Biochemist: Which surface of the target does this nanobody cover? The target is a DUF4258 domain-containing protein from unclassified Spirochaetota: MEHEDTFRKIQESSLKHDIMWSIHTSERMIERQITSTGVIHVLLNGKIIEEYETNIIVFGWYDNKPIHVVCFYNENEKKAFITSVYHPDEKHFESDFKTRRKR

The starting nanobody is: QVQLAESGGGLVQPGGSLRLSCSASGGIDDFNYVGWYRQAPGKQRELVASIMDFDDDITNYADSVKGRFTISRDNVEKRVYLEMNNLKPEDTAVYYCNAKWGSDRYWGQGTQVTVSS

In silico complex, binder last:
Amino acid sequence: MEHEDTFRKIQESSLKHDIMWSIHTSERMIERQITSTGVIHVLLNGKIIEEYETNIIVFGWYDNKPIHVVCFYNENEKKAFITSVYHPDEKHFESDFKTRRKR
Amino acid sequence: QVQLAESGGGLVQPGGSLRLSCSASGGIDDFNYVGWYRQAPGKQRELVASIMDFDDDITNYADSVKGRFTISRDNVEKRVYLEMNNLKPEDTAVYYCNAKWGSDRYWGQGTQVTVSS
Repeated sequence: MEHEDTFRKIQESSLKHDIMWSIHTSERMIERQITSTGVIHVLLNGKIIEEYETNIIVFGWYDNKPIHVVCFYNENEKKAFITSVYHPDEKHFESDFKTRRKR
Repeated sequence: QVQLAESGGGLVQPGGSLRLSCSASGGIDDFNYVGWYRQAPGKQRELVASIMDFDDDITNYADSVKGRFTISRDNVEKRVYLEMNNLKPEDTAVYYCNAKWGSDRYWGQGTQVTVSS
């Protein structure tokens, strides 16, 4: 069931622009110069790199920069919910930007 | 091998409070996800609260505990806490700490919480 079904629903919602953005996410997107266009591109063309009970992380590239999108599908609203968006750093990720480094 | 340790369980009367603590060998701050789960006799294990370290701490709560329980991380003590207030008999369960790093998931041994008059 699972995270692949959730991801498909997120992608379908993204195509329709049925997306909920938290205030936290909106503020971070401004700080990090990540646009909604970039987030949508990553959701449609990226892949799941981590899975949690409440969220998944989708990884992709936009404008030659790596982006992680933390998201879930809100079944009540029938919309994708974007929990957080950031550029993965090399302090925490390998040079592929999808494999966590050991600390 | 990573070892998780829970503490803080016990017997408490309805309306009482407990604070659970979770630590890990090598430090709980190595994990980007820490969750508290509980399992009552005859029931499935369920997520109670979680904290994710991607940005600012992102927390999530089961509906049955919202407003009564608070998950938090202490970076000085290297612990994750579950503060449980206004406890009810239906909160009686074994509480487990779970931590994830990438695809790896680790469980503690559990700590019993009993809410009874």

Structural biologist: It covers the target's strand residues I57, V70, T83 and S84, the loop around Y52, and the basic residues R28, R32, R100 and R103. All structures and outcomes here are computed predictions about the interface, not measurements. Each round modifies the binder and is compared with the baseline, the best design so far.

Biochemist: What comes of M to I at position 52, K to L at position 100 and G to E at position 102?

Structural biologist: Predicted binding is far weaker. Binder M52 in CDR2 and K100 in CDR3 originally lie against target Y52, and the lysine hydrogen-bonds to the backbone of target E51. Losing these contacts may matter, but the variant cannot be placed reliably. The starting design remains the baseline.

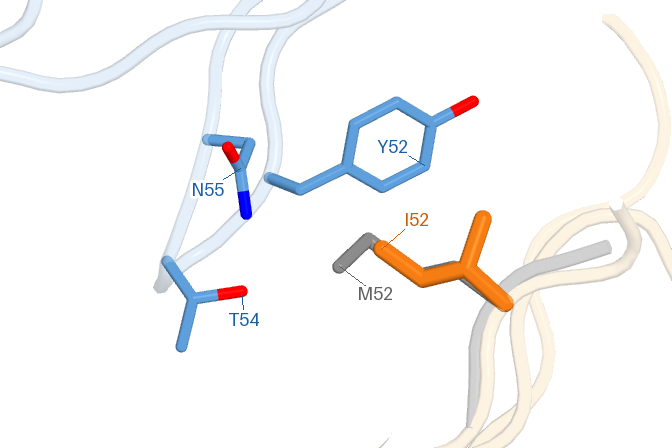
M to I at position 52, overlaid on the earlier pose, with the old side chain gray, the new one orange and target Y52, T54 and N55 blue. In every panel, a dashed line is a polar contact in that particular model; some don't hold up in repeat predictions, and the text doesn't count them.

Biochemist: And N to D at position 32 with F to V at position 54?

Structural biologist: This pair is predicted to bind better and becomes the baseline. Binder D32 trades hydrogen bonds to target E50 and Y52 for salt bridges with target R100 and R103, a plausible gain in charge complementarity. The smaller binder V54 shifts from target Y52, I57 and V70 to Y86 and H92. Either replacement could be responsible.

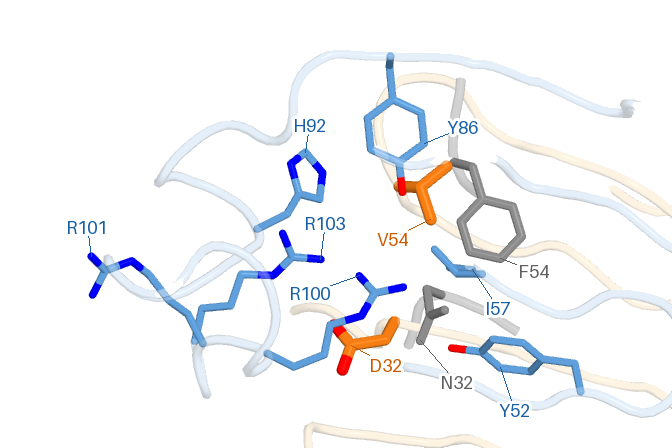
F to V at position 54 and N to D at position 32, with target Y52, Y86, H92, R100 and R103.

Biochemist: What about D to N at position 55 and I to T at position 58?

Structural biologist: Predicted affinity decreases sharply, so both are dropped. Asparagine lacks the charge that pairs binder D55 with target R32, and threonine offers target V70 less hydrophobic surface. Without a dependable pose, those explanations are tentative.

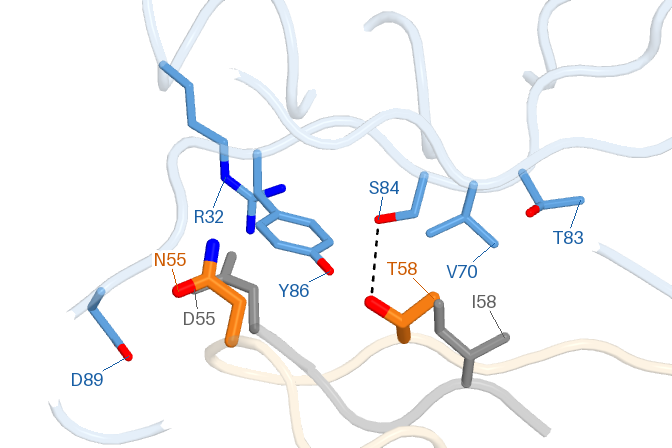
D to N at position 55 and I to T at position 58, near target R32, V70, S84 and Y86.

Biochemist: How do M to L at position 52 and D to W at position 55 fare?

Structural biologist: They outperform the baseline in silico and are carried forward. Binder L52 stays against target Y52 and exchanges target I57 for N55. Binder W55 gives up the salt bridge to target R32 but spreads over target Y86, P88, H92 and F93. That aromatic packing may help, as may removing a negative charge near target D89.

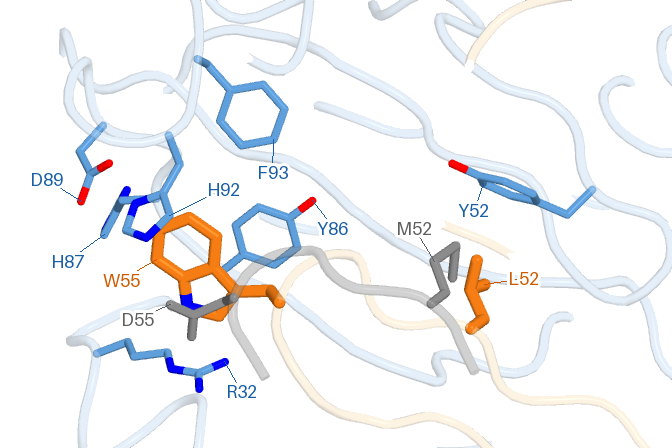
D to W at position 55 and M to L at position 52, with target R32, Y52, Y86, H92 and F93.

Biochemist: What follows from F to H at position 31 and D to G at position 56?

Structural biologist: The variant is predicted to bind much worse and is set aside. Binder F31 only grazes target R103, whereas binder D56 forms a salt bridge with target R32 and a hydrogen bond with target S84. Glycine removes that side chain and may loosen the loop, though no trustworthy pose emerges.

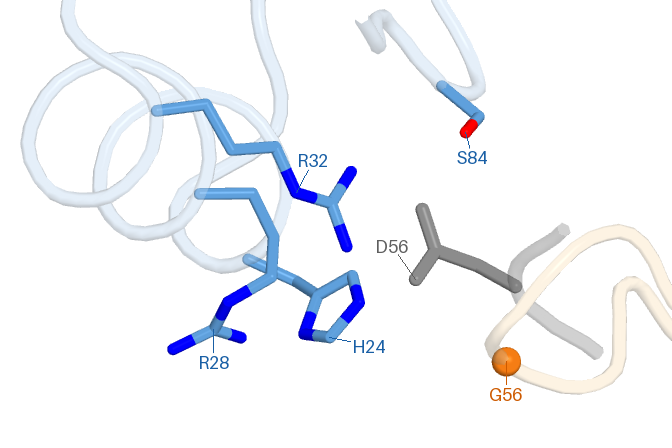
D to G at position 56, overlaid on the earlier pose beside target H24, R28, R32 and S84.

Biochemist: And D to N at position 32 with W to D at position 55?

Structural biologist: Predicted binding is weaker, and the baseline stands. Binder N32 keeps its hold on target Y52 but loses the salt bridge to target R100. Binder D55 regains target R32 while binder D56 loses it, so the acids may simply swap roles as most of the tryptophan's packing disappears.

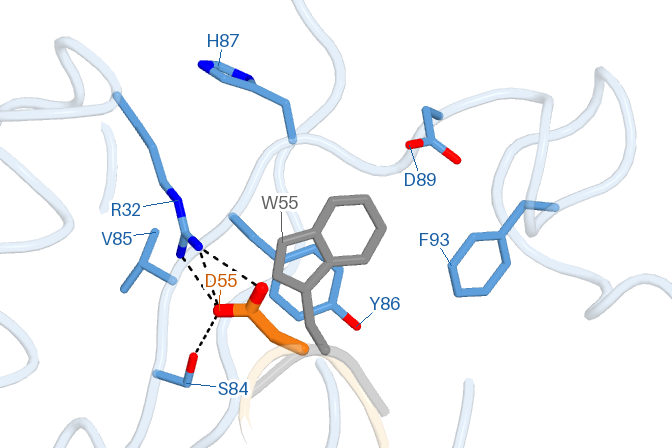
W to D at position 55, among target R32, S84, Y86 and F93.

Biochemist: What about D to Q at position 53, W to L at position 55 and W to E at position 101?

Structural biologist: Together they underperform badly in silico, so none is kept. Binder Q53 loses the salt bridge to target R103, binder L55 reaches only target Y86, and binder E101 leaves target K102 without finding a stable partner. Lost charge pairing and lost packing could both contribute.

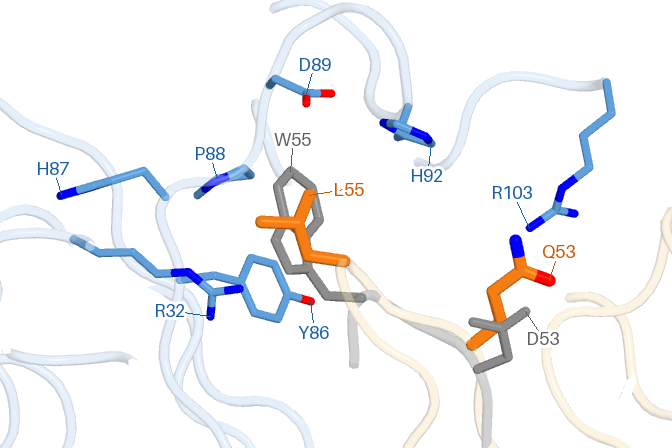
W to L at position 55 and D to Q at position 53, with target Y86, P88, H92 and R103.

Biochemist: In CDR1, what do D to Y at position 29 and D to L at position 30 do?

Structural biologist: Predicted affinity decreases, leaving the baseline unchanged. Binder L30 rests on target R103, but position 29 loses its backbone hydrogen bond to that arginine. Removing two acids beside a basic residue may also cost attraction.

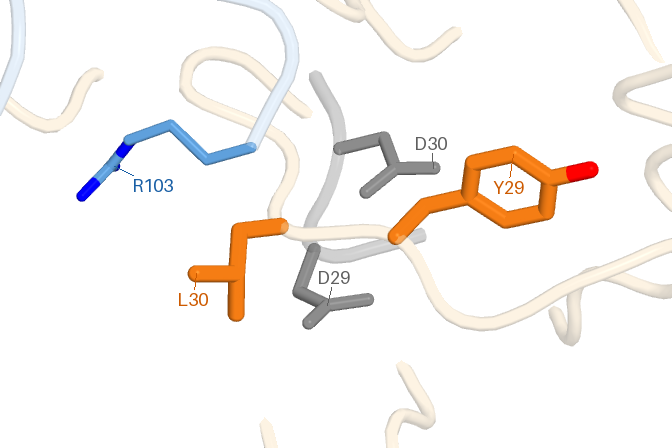
D to L at position 30 and D to Y at position 29, beside target R103.

Biochemist: And F to L at position 31, D to E at position 56 and G to L at position 102?

Structural biologist: Predicted binding is about the same, so the baseline stays. Binder L31 remains peripheral. Binder E56 preserves the links to target R32 and S84 and adds target H24, while binder L102 meets target R100 and K102. Losses elsewhere, including binder D32 parting from target Y52, may offset these gains.

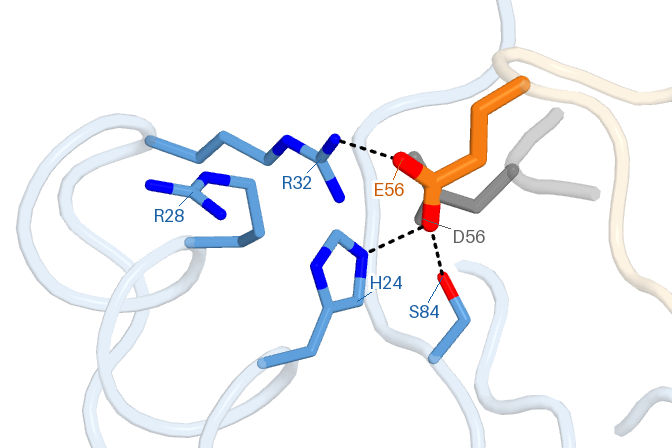
D to E at position 56, with target H24, R28, R32 and S84.

Biochemist: What happens with L to F at position 52 and V to F at position 54?

Structural biologist: That design is predicted to bind far worse and is discarded. Binder F52 covers target Y52, I57 and V70, while position 54 moves from target Y52 and I57 to H92 and loses its backbone bond to target R100. Two nearby rings may crowd CDR2.

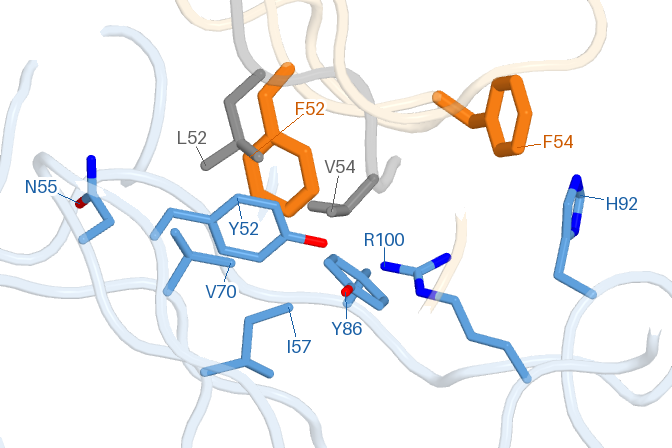
L to F at position 52 and V to F at position 54, with target Y52, I57, V70 and H92.

Biochemist: How about D to E at position 30, D to Y at position 56 and I to V at position 58?

Structural biologist: Predicted binding is much weaker, and none carries forward. Binder D30 is marginal in the baseline, but tyrosine cannot replace the salt bridge to target R32, and valine shortens a side chain lying on target V70 and T83. The variant's placement is too uncertain to confirm either cause.

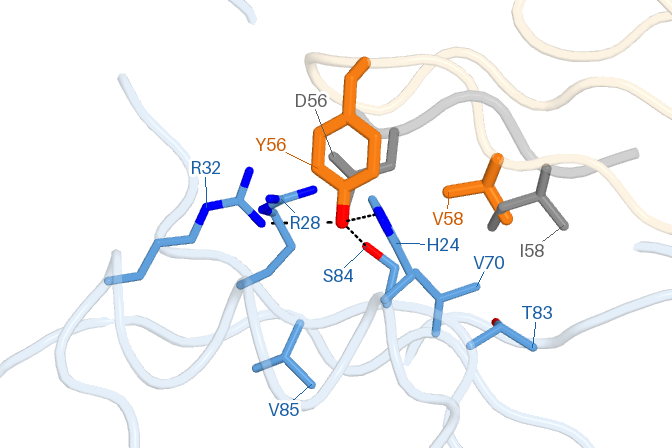
D to Y at position 56 and I to V at position 58, near target R32, V70, T83 and S84.

Biochemist: And D to V at position 32 with L to V at position 52?

Structural biologist: Predicted affinity decreases steeply, so the baseline holds. Both valines touch target Y52, but binder V32 can neither hydrogen-bond to it nor pair with the charge of target R100, and binder V52 no longer reaches target N55. Packing alone seems a poor substitute.

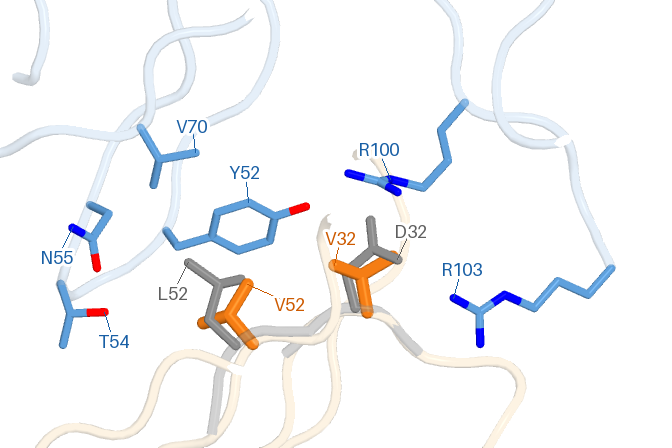
D to V at position 32 and L to V at position 52, with target Y52, N55 and R100.

Biochemist: What of Y to D at position 33 and G to A at position 102?

Structural biologist: The pair greatly underperforms in silico and is dropped. Binder A102 makes only glancing contact. Binder D33 still touches target Y52, but substitutes an acid for a ring near target E53, which may be unfavorable. Binder K100 also loses a salt bridge to target E50.

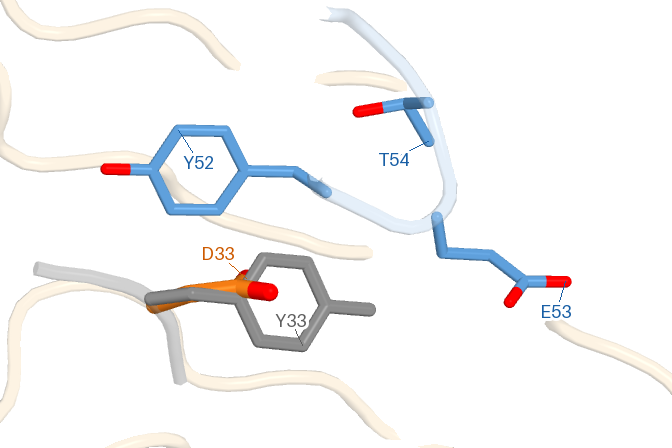
Y to D at position 33, beside target Y52, E53 and T54.

Biochemist: What about W to D at position 55, D to P at position 56 and I to A at position 58?

Structural biologist: Predicted affinity increases, making this the baseline. The pose shifts. Binder D55 takes over target R32 and S84 from position 56, where proline has no lasting contact, and binder A58 only brushes target V70, T83 and S84. Binder V54 now lies on target Y86 and F93, and binder D53 pairs with target R100. The same aspartate at 55 belongs to a losing pair in round six, so its value probably depends on its companions; proline and alanine may reshape the loop.

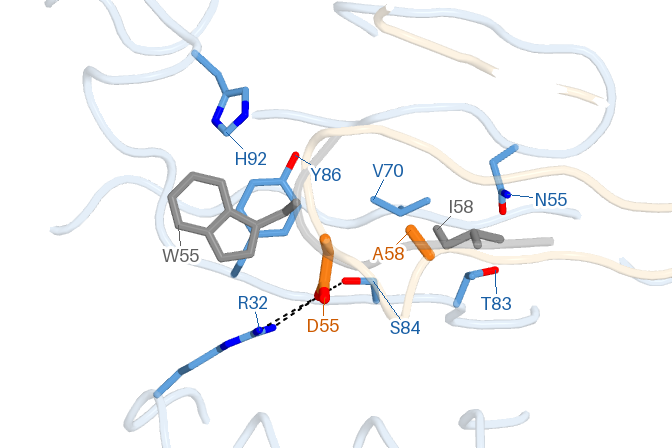
W to D at position 55 and I to A at position 58, with target R32, V70, S84 and Y86.

Biochemist: And D to E at position 55 with W to Y at position 101?

Structural biologist: Predicted binding is far weaker, so neither stays. Binder E55 loses the salt bridge to target R32 and sits near the like charge of target D89, suggesting that length matters as well as charge. Binder Y101 exchanges packing against target R103 for a hydrogen bond to its backbone.

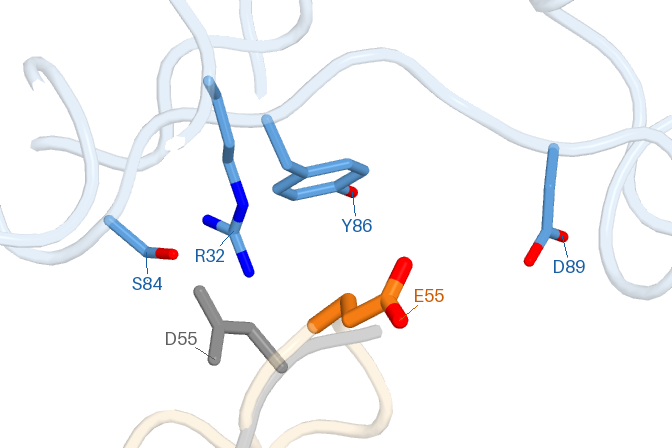
D to E at position 55, with target R32, S84, Y86 and D89.

Biochemist: How do D to N at position 32 and V to Y at position 54 fare?

Structural biologist: They are predicted to bind much worse and are rejected. Asparagine cannot keep the salt bridges to target R100 and R103, and tyrosine may be too bulky against target Y86 and F93. This is inference, since the variant has no reliable pose.

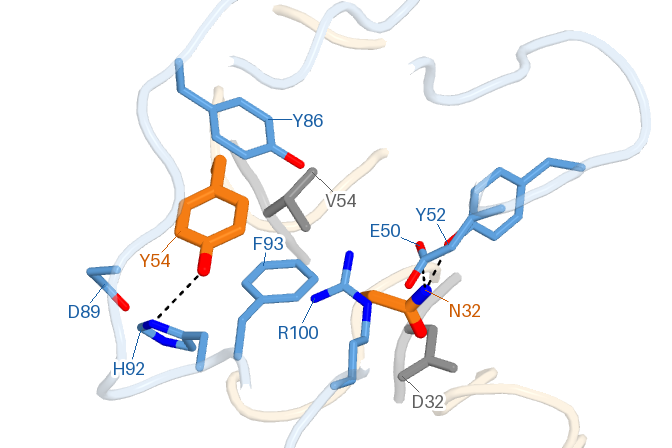
V to Y at position 54 and D to N at position 32, near target Y52, Y86, F93 and R100.

Biochemist: What about D to S at position 30 and R to K at position 105?

Structural biologist: Predicted affinity is essentially unchanged, and the baseline is retained. Binder position 30 loses only a faint contact with target R103. Binder position 105 loses its salt bridge to target E53, and the contacts do not explain why that is tolerated.

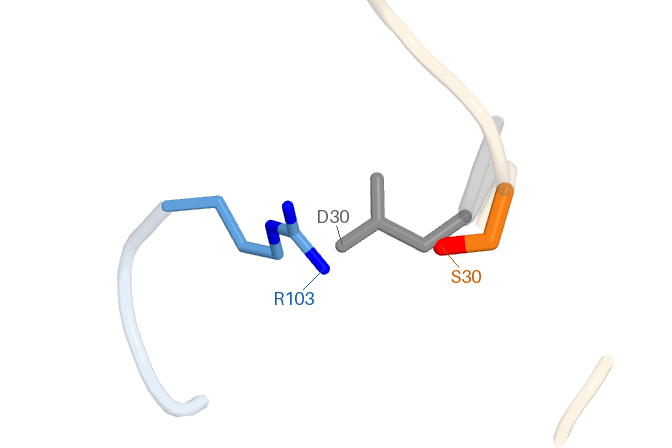
D to S at position 30, beside target R103.

Biochemist: And D to H at position 55, D to E at position 57 and A to E at position 58?

Structural biologist: They underperform severely in silico and are not adopted. The baseline pairs binder D55 with target R32 and binder D57 with target R28. The replacements may disturb both pairs and put a charge beside hydrophobic target V70, but no convincing pose shows it.

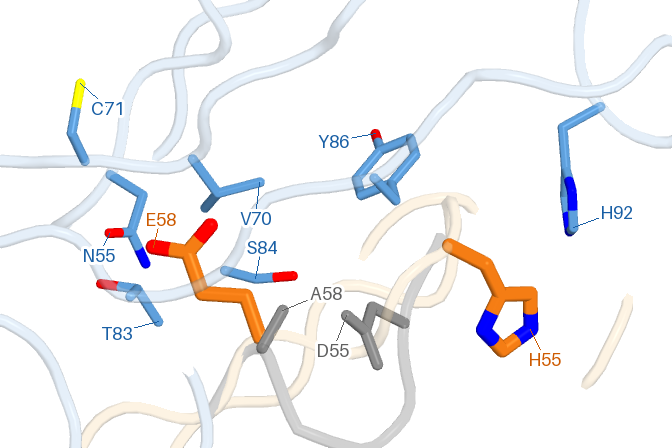
D to H at position 55 and A to E at position 58, overlaid on the earlier pose near target V70, T83, S84 and Y86.

Biochemist: Which design is best overall?

Structural biologist: The one from round fourteen, predicted to bind far better than the start. It differs by D32, L52, V54, P56 and A58: QVQLAESGGGLVQPGGSLRLSCSASGGIDDFDYVGWYRQAPGKQRELVASILDVDPDATNYADSVKGRFTISRDNVEKRVYLEMNNLKPEDTAVYYCNAKWGSDRYWGQGTQVTVSS

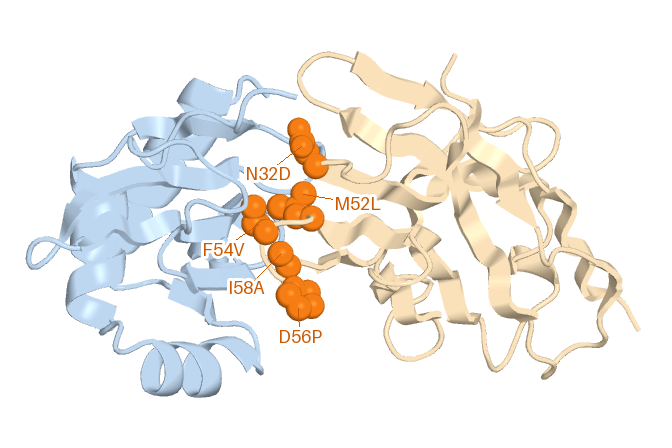
The final complex, with the target pale blue, the binder pale orange and side chains that differ from the start as orange spheres.

Biochemist: So what does this target want from a binder?

Structural biologist: The predictions favor well-placed acids facing its arginines: binder D32 with target R100 and R103, binder D53 with target R100, binder D55 with target R32, and binder D57 with target R28. They also favor packing around its aromatics, with binder Y33, L52 and K100 against target Y52 and a compact binder V54 against target Y86 and F93. Binder W101 rests on target R103, while framework Y37 and N60 hydrogen-bond to target E53 and N55.

CDR2 has two workable arrangements: W55 beside an acid at 56, or the preferred D55 with P56 and A58. Both keep an acid on target R32. Because the replacements come in groups, individual lessons remain inferences, but the predictions argue against neutralizing binder position 32, putting an acid at 33, restoring a ring at 54 or lengthening the aspartate at 55.